# Mutational analysis of a minibinder against an Agaricales sulfhydryl oxidase

The target was a sulfhydryl oxidase from Agaricales, or possibly one domain of it.

Target sequence: MAGFAALAAVASESSGTAKNVTPTAYRSDEPPPGCPPDVEQLGRATWTFLHATAAYYPEKPTPTQRANMLMLLKSLPVLYPCTWCAQDFGESIEENKPDVSGRVALSRWLCERHNEVNEKLGKERFDCAKVDERWKDGPPDGSCD

Starting binder sequence: NEETKFNLRGVIDFFEGELKELYEELEEFRKNGEDDTDEYKALLAHYKNSYGDYEEVKEELKNA

Predicted complex (target, then binder):
């Protein structure tokens, strides 16, 4: 995620390599038992929430639904608990205003913002034609059913 | 009912703030002589769409 994970990754790198090595469960998307999420885990959870929200957003939203979607997205730069992440996302949505006109448009817009983050992190681009598979339906072979 | 009216007023307040910000951005383009750019035209379309939504929500409040 452009604003969330990119800045967090940079901050993590600048804090050095002396991070405590923990059990292999620490490499998962879950914190160790009893521990709060770290910045990368929060970022992944945030992307999961946003993509699922877009995948279930109406195909033909009402004006109120469009406003509420905009309010949700615009609240993140103000409230997200990583200041640098929040600022980067805020700049991204000002430069590329959210397309809340319908499910397909919103999902594509969000996928493009996510790919901007992936490029900054050296990760491969998601195929935006497959957002429903990734975030709502699962693979076509039904293996997550 | 009163909950519906409350929610619609909140949406209207949001649109009024949003439209003010969009209008100010559009004015910045005009002051810089950039009102014939694709960026300006896209922003203007966004403003017009938001304005239409704002008008529709005001009508919903009137009938609520």
């Amino acid at each position: 995620m452009a604003g969330f994970a990119a800045l967090a990754a940079v901050a993590s790198e600048s804090s050095g390599t002396a991070k405590n090595v923990t059990p292999t469960a620490y490499r998962s998307d879950e914190p160790p038992p009893g521990c709060p999420p770290d910045v990368e885990q929060l970022g992944r959870a945030t992307w999961t929430f946003l993509h699922a929200t877009a995948a279930y957003y109406p195909e033909k939203p009402t004006p109120t639904q469009r406003a509420n979607m905009l309010m949700l997205l615009k609240s993140l730069p103000v409230l997200y608990p990583c200041t640098w992440c929040a600022q980067d996302f805020g700049e991204s949505i000002e430069e590329n205003k959210p397309d809340v006109s319908g499910r397909v448009a919103l999902s594509r817009w969000l996928c493009e913002r996510h790919n901007e983050v992936n490029e900054k992190l050296g990760k491969e681009r998601f195929d935006c034609a497959k957002v429903d598979e990734r975030w709502k339906d699962g693979p076509p072979d039904g293996s997550c059913d | 009912n009163e909950e519906t009216k409350f929610n619609l007023r909140g949406v209207i307040d949001f649109f009024e703030g949003e439209l003010k910000e969009l209008y100010e951005e559009l004015e910045e383009f005009r002051k810089n002589g950039e009102d014939d750019t694709d960026e300006y035209k896209a922003l203007l379309a966004h403003y017009k769409n938001s304005y239409g939504d704002y008008e529709e929500v005001k009508e919903e409040l009137k009938n609520a």

All structures and binding effects described here were predicted by computation rather than measured.

## 1. Round 1

When the binder took on p.Glu21Arg and p.Asp53Pro, its predicted engagement with the target was severely impaired. No reliable complex emerged. Binder Glu21 had sat near the like-charged target Glu94, while Asp53, in helix 2, had packed against target Pro63 and formed a salt bridge with Arg66. Proline removes that charge and tends to disrupt helices, which may have outweighed any relief of repulsion at position 21.

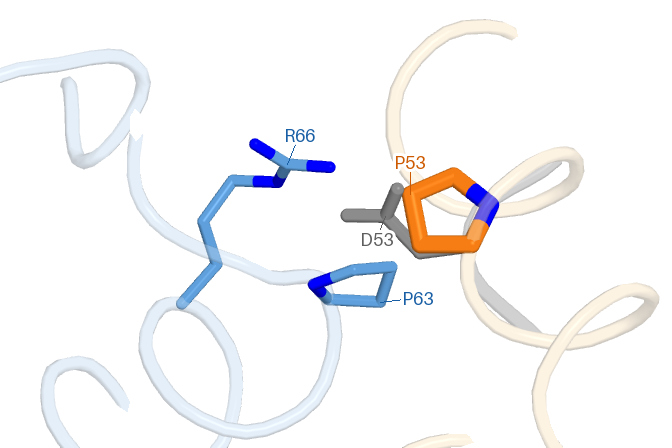
Close-up of p.Asp53Pro laid onto the parent pose near Pro63 and Arg66, with the old side chain in gray, the new one in orange and target residues in blue. These views use one predicted model apiece and draw its polar contacts as dashes; the text follows the consensus of the predictions, so the two can differ.

## 2. Round 2

The p.Phe15Glu and p.Glu56Asn mutations sharply compromised predicted affinity, leaving the binding mode undetermined. In the parent sequence, Phe15 of helix 1 rested on target Ala67, and Glu56 of helix 2 on target Pro63. A carboxylate is a poor partner for alanine's methyl group, and the shorter asparagine may not have reached the proline. Either change could have been responsible.

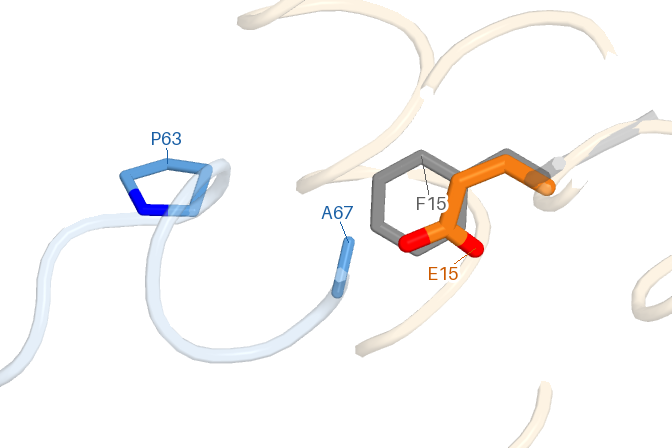
Close-up of p.Phe15Glu with target Pro63 and Ala67.

## 3. Round 3

The binder was modified through p.Val11Ala and p.Phe15Tyr, and its predicted affinity fell. It also adopted a different pose: binder position 11 moved from target Thr64 to Ala67, and position 15 from Ala67 to Leu70. Less bulk at one site and an added hydroxyl at the other may have altered how helix 1 seated against this largely nonpolar surface.

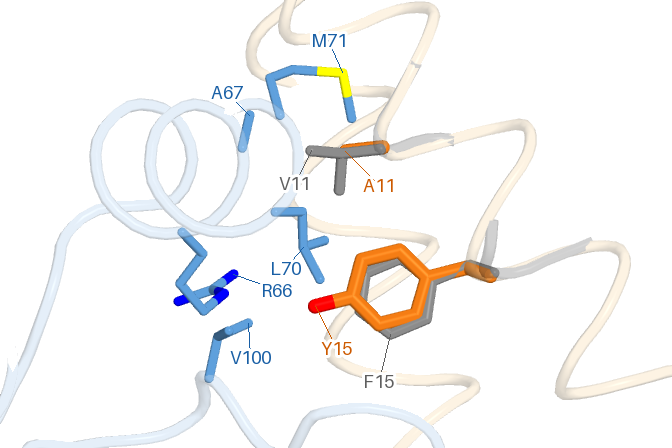
Close-up of p.Val11Ala and p.Phe15Tyr, with the parent binder laid onto the new pose beside target Arg66, Ala67, Leu70, Met71 and Val100.

## 4. Round 4

After p.Glu18Asp and p.Asp53Lys, the binder showed a large loss of predicted affinity relative to the parent sequence and could not be placed with confidence. Both original residues had formed salt bridges, Glu18 with target Lys74 and Asp53 with target Arg66. Aspartate kept the charge at position 18 but shortened its reach, whereas lysine at 53 would have faced another positive charge. Both pairings were plausibly weakened.

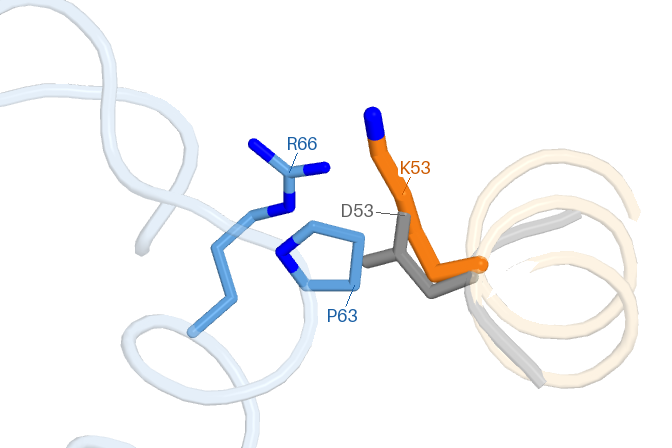
Close-up of p.Asp53Lys laid onto the parent pose, with target Pro63 and Arg66.

## 5. Round 5

With p.Glu21Asn and p.Glu25Tyr, the modelled complex seemed much more loosely bound, and its geometry was uncertain. Both helix 1 glutamates had lain near target Glu94, and Glu25 had also paired with target Lys97. Neutral replacements should have eased the repulsion, but they sacrificed the salt bridge and introduced a bulky ring, possibly at greater cost.

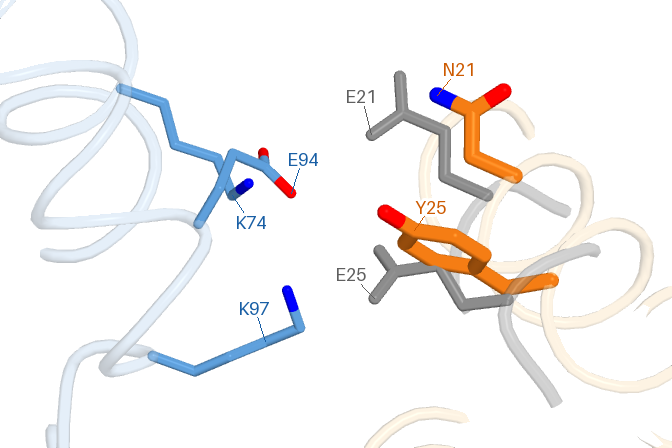
Close-up of p.Glu25Tyr and p.Glu21Asn with target Lys74, Glu94 and Lys97.

## 6. Round 6

In the calculations, p.Phe14Ile and p.Leu43Phe appeared to compromise binding severely. No dependable pose was found. Binder Phe14 had spread across target Ala67, Leu70, Met71 and Lys74, and Leu43 had lain against target Lys97. Both replacements were hydrophobic, suggesting that shape mattered: isoleucine offers less surface than an aromatic ring, and phenylalanine may have crowded the leucine's site.

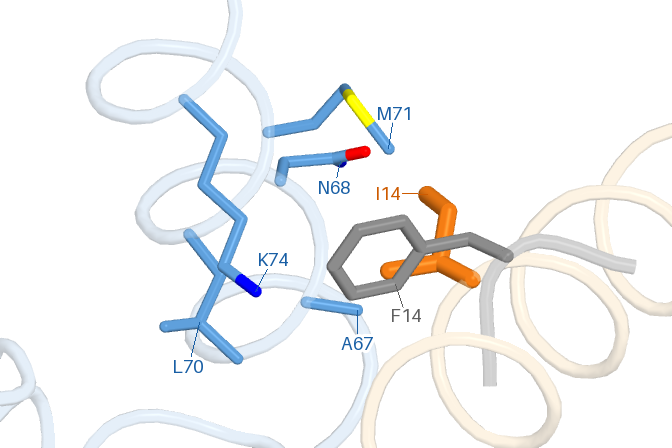
Close-up of p.Phe14Ile with target Ala67, Asn68, Leu70, Met71 and Lys74.

## 7. Round 7

When the binder took on p.Glu18Val and p.Leu43Met, its predicted engagement was greatly impaired, and no credible arrangement remained. Valine could not replace the salt bridge from Glu18 to target Lys74, and the more flexible methionine may have fitted target Lys97 less well than Leu43 had. Together with round 4, this suggested a need for glutamate at position 18, although neither round isolated it.

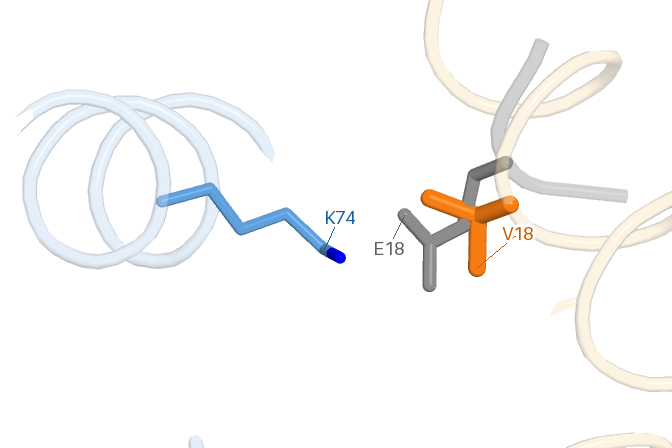
Close-up of p.Glu18Val with target Lys74.

## 8. Round 8

The p.Val11Ile and p.His46Phe mutations boosted predicted affinity. In helix 1, Ile11 kept valine's contact with target Thr64 and also reached Ala67. In helix 2, Phe46 kept histidine's contact with target Lys97 and added Leu70. Slightly larger, nonpolar side chains probably covered this surface more fully, though their separate contributions were unknown. Both mutations were carried forward into the parent sequence.

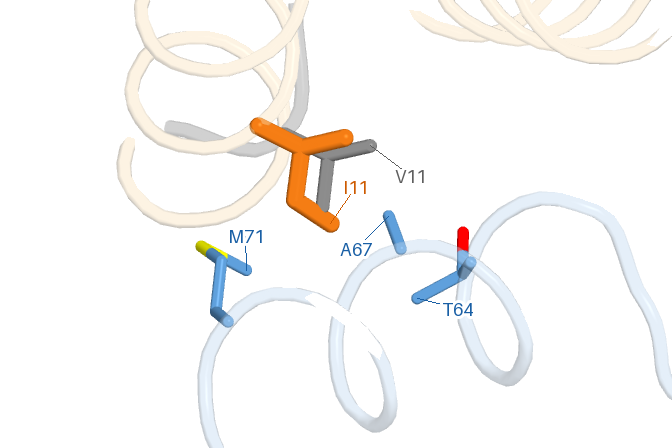
Close-up of p.Val11Ile with target Thr64, Ala67 and Met71.

## 9. Round 9

The binder was next modified through p.Glu39Lys and p.Glu56Gln, and its predicted affinity rose. Glu39, in helix 2, had made no consistent contact, whereas Lys39 formed a salt bridge with target Glu95. Gln56 lay against target Pro63 as the glutamate had, keeping its length without its charge. The new ion pair was a possible explanation, as was the acidic binder's reduced negative charge. Both mutations joined the parent sequence.

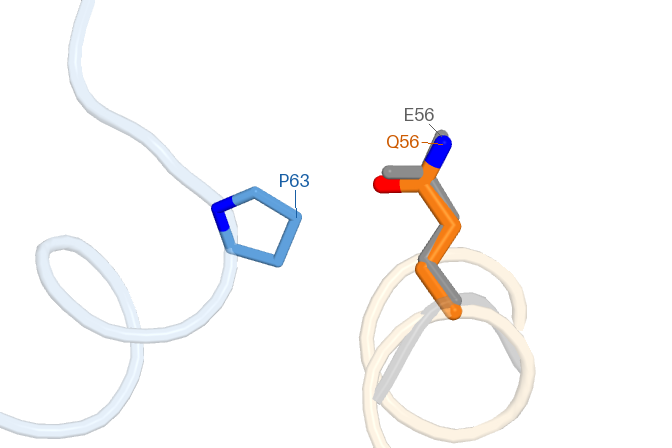
Close-up of p.Glu56Gln with target Pro63.

## 10. Round 10

After p.Glu25Asp and p.Ala42Lys, the binder showed approximate parity with the parent sequence in predicted affinity. The shorter Asp25 lost the salt bridge to target Lys97 but stayed near Glu94, and binder position 42 made no lasting contact before or after. The bridge from Lys39 to target Glu95 also disappeared. Neither ion pair therefore seemed indispensable in this setting. The mutations were not retained.

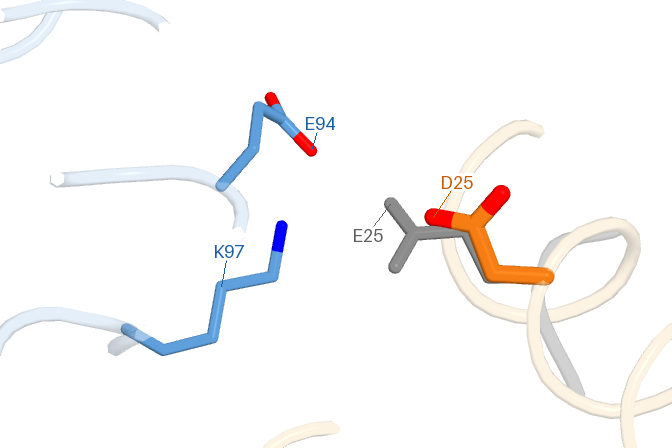
Close-up of p.Glu25Asp with target Glu94 and Lys97.

## 11. Round 11

With p.Lys20Arg and p.Val57Leu, the modelled complex seemed more loosely bound. Binder position 20, in helix 1, had no stable contact with either side chain. Val57, in helix 2, had only grazed target Pro63 and Thr64; leucine packed against Pro63, but binder Ile11 lost its contact with Ala67. The extra bulk may have displaced the neighboring packing.

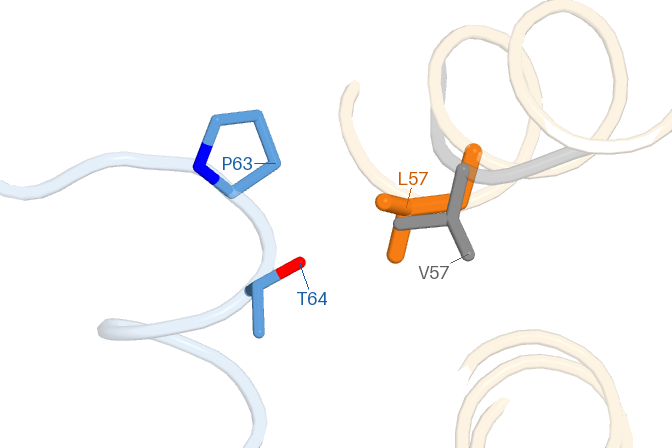
Close-up of p.Val57Leu with target Pro63 and Thr64.

## 12. Round 12

In the calculations, p.Glu25Asp combined with p.Val57Leu appeared to compromise binding. Asp25 made no persistent contact, giving up the bridge to target Lys97. Leu57 again settled against target Pro63, and Ile11 again parted from target Ala67. This recurrence, and the neutral result with Asp25 in round 10, pointed to the leucine as the likelier cause.

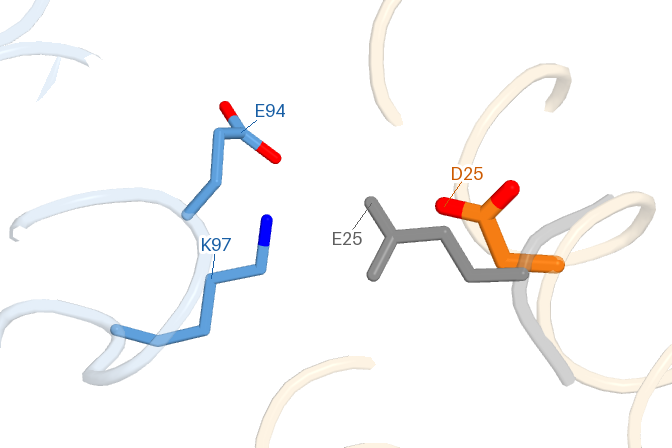
Close-up of p.Glu25Asp beside target Glu94 and Lys97.

## 13. Round 13

When the binder took on p.Phe46Trp and p.Val57His, its predicted engagement was strongly impaired. Trp46 kept target Leu70 and Lys97 and added Pro98, while His57 packed against target Pro63 and hydrogen-bonded to Thr64, including its backbone. Elsewhere, however, binder Ile11 lost target Thr64, Lys39 lost Glu95, and Leu43 lost Lys97. The larger rings seemed to have gained local contacts at the expense of the overall fit.

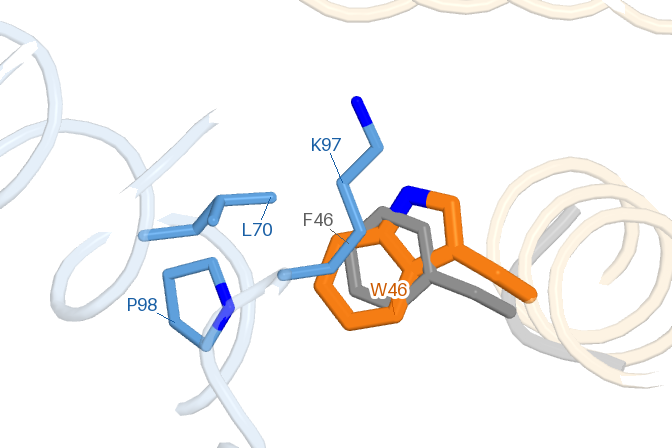
Close-up of p.Phe46Trp with target Leu70, Lys97 and Pro98.

## 14. Round 14

The p.Glu18Lys and p.Lys39Leu mutations greatly compromised predicted affinity, and no trustworthy complex was obtained. Binder Glu18 had both packed against and ion-paired with target Lys74, so lysine there would have turned attraction into repulsion. Leucine at position 39 could not maintain the salt bridge with target Glu95.

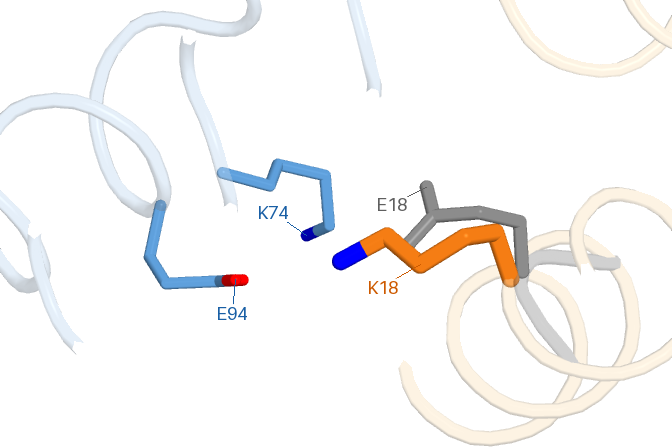
Close-up of p.Glu18Lys laid onto the parent pose, with target Lys74 and Glu94.

## 15. Round 15

The binder was modified through p.Phe46Lys and p.Asn63Ala, and its predicted affinity fell steeply. Lys46 still touched target Lys97 and hydrogen-bonded to the Pro98 backbone, but lost Leu70. Binder position 63, late in helix 2, remained without a consistent contact. Helix 1 contacts also shifted: Phe14 and Glu18 stopped packing against target Lys74, Phe14 gained Ala67, Glu21 paired with Lys74, and Leu22 met Lys97. These gains apparently did not make up for replacing a nonpolar ring with a positive charge beside Lys97.

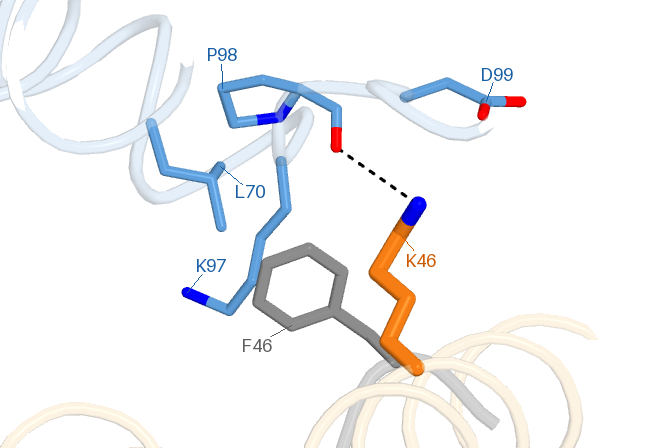
Close-up of p.Phe46Lys with target Leu70, Lys97, Pro98 and Asp99.

## 16. Round 16

After p.Glu21Lys and p.Lys39Leu, the binder showed a large deficit in predicted affinity against the parent sequence, with no well-defined pose. Glu21 had no regular contact in this parent, while Lys39 had paired with target Glu95. Because that bridge had been dispensable in round 10, the contacts did not fully explain the result.

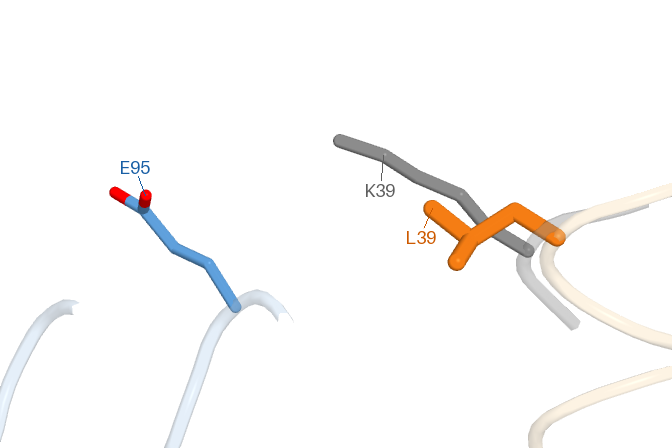
Close-up of p.Lys39Leu with target Glu95.

## 17. Round 17

With p.Phe14Lys and p.Phe46Glu, the modelled complex seemed far more loosely bound, and the binder's position was unresolved. Phe14 had covered target Leu70, Met71 and Lys74, and Phe46 had covered Leu70 and Lys97. Charged side chains are costly to bury, so replacing both rings probably dismantled the hydrophobic center of the interface.

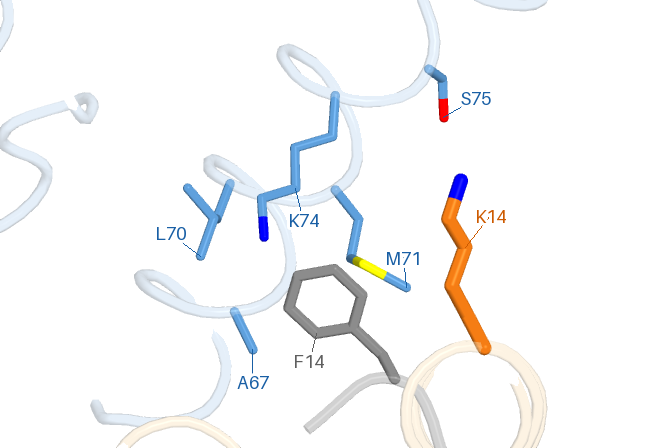
Close-up of p.Phe14Lys with target Ala67, Leu70, Met71, Lys74 and Ser75.

## Final design and target preferences

The best design was that of round 9, carrying p.Val11Ile, p.Glu39Lys, p.His46Phe and p.Glu56Gln. It was predicted to bind far better than the starting binder, and its interface was modelled with confidence.

Final binder sequence: NEETKFNLRGIIDFFEGELKELYEELEEFRKNGEDDTDKYKALLAFYKNSYGDYEQVKEELKNA

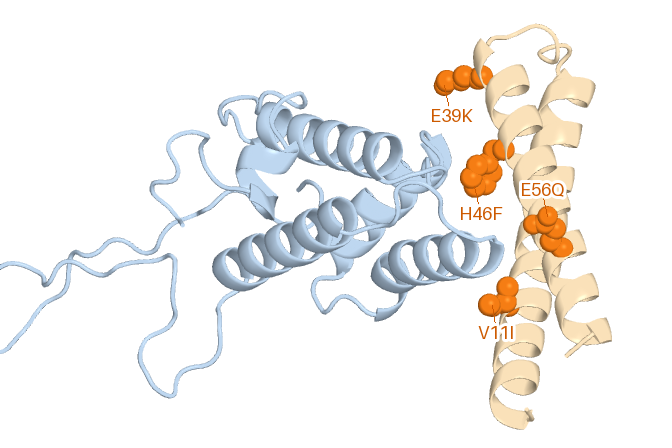
The whole final complex, with the target in pale blue, the binder in pale orange and side chains that differ from the start as orange spheres.

Because mutations came in pairs, preferences at individual positions remained inferences. The predictions favored a closely fitted nonpolar center: binder Ile11 on target Thr64 and Ala67, Phe14 on Leu70, Met71 and Lys74, Phe15 on Ala67, Leu43 on Lys97, and Phe46 spanning Leu70 and Lys97.

Around that center, they favored complementary charges, chiefly binder Glu18 opposite target Lys74 and Asp53 opposite Arg66. The bridges from Glu25 to Lys97 and from Lys39 to Glu95 seemed more expendable, although both variants with leucine at 39 fared poorly. Near target Pro63, glutamine at binder position 56 and a small valine at 57 were preferred.

The predictions disfavored charged residues at binder positions 14, 15 and 46, loss of the acids at 18 and 53, and shortening of Glu18. Every variant that replaced Glu21 also fared poorly, for unclear reasons. Finally, they argued against larger side chains at 57 or tryptophan at 46, where new contacts came with the loss of established packing.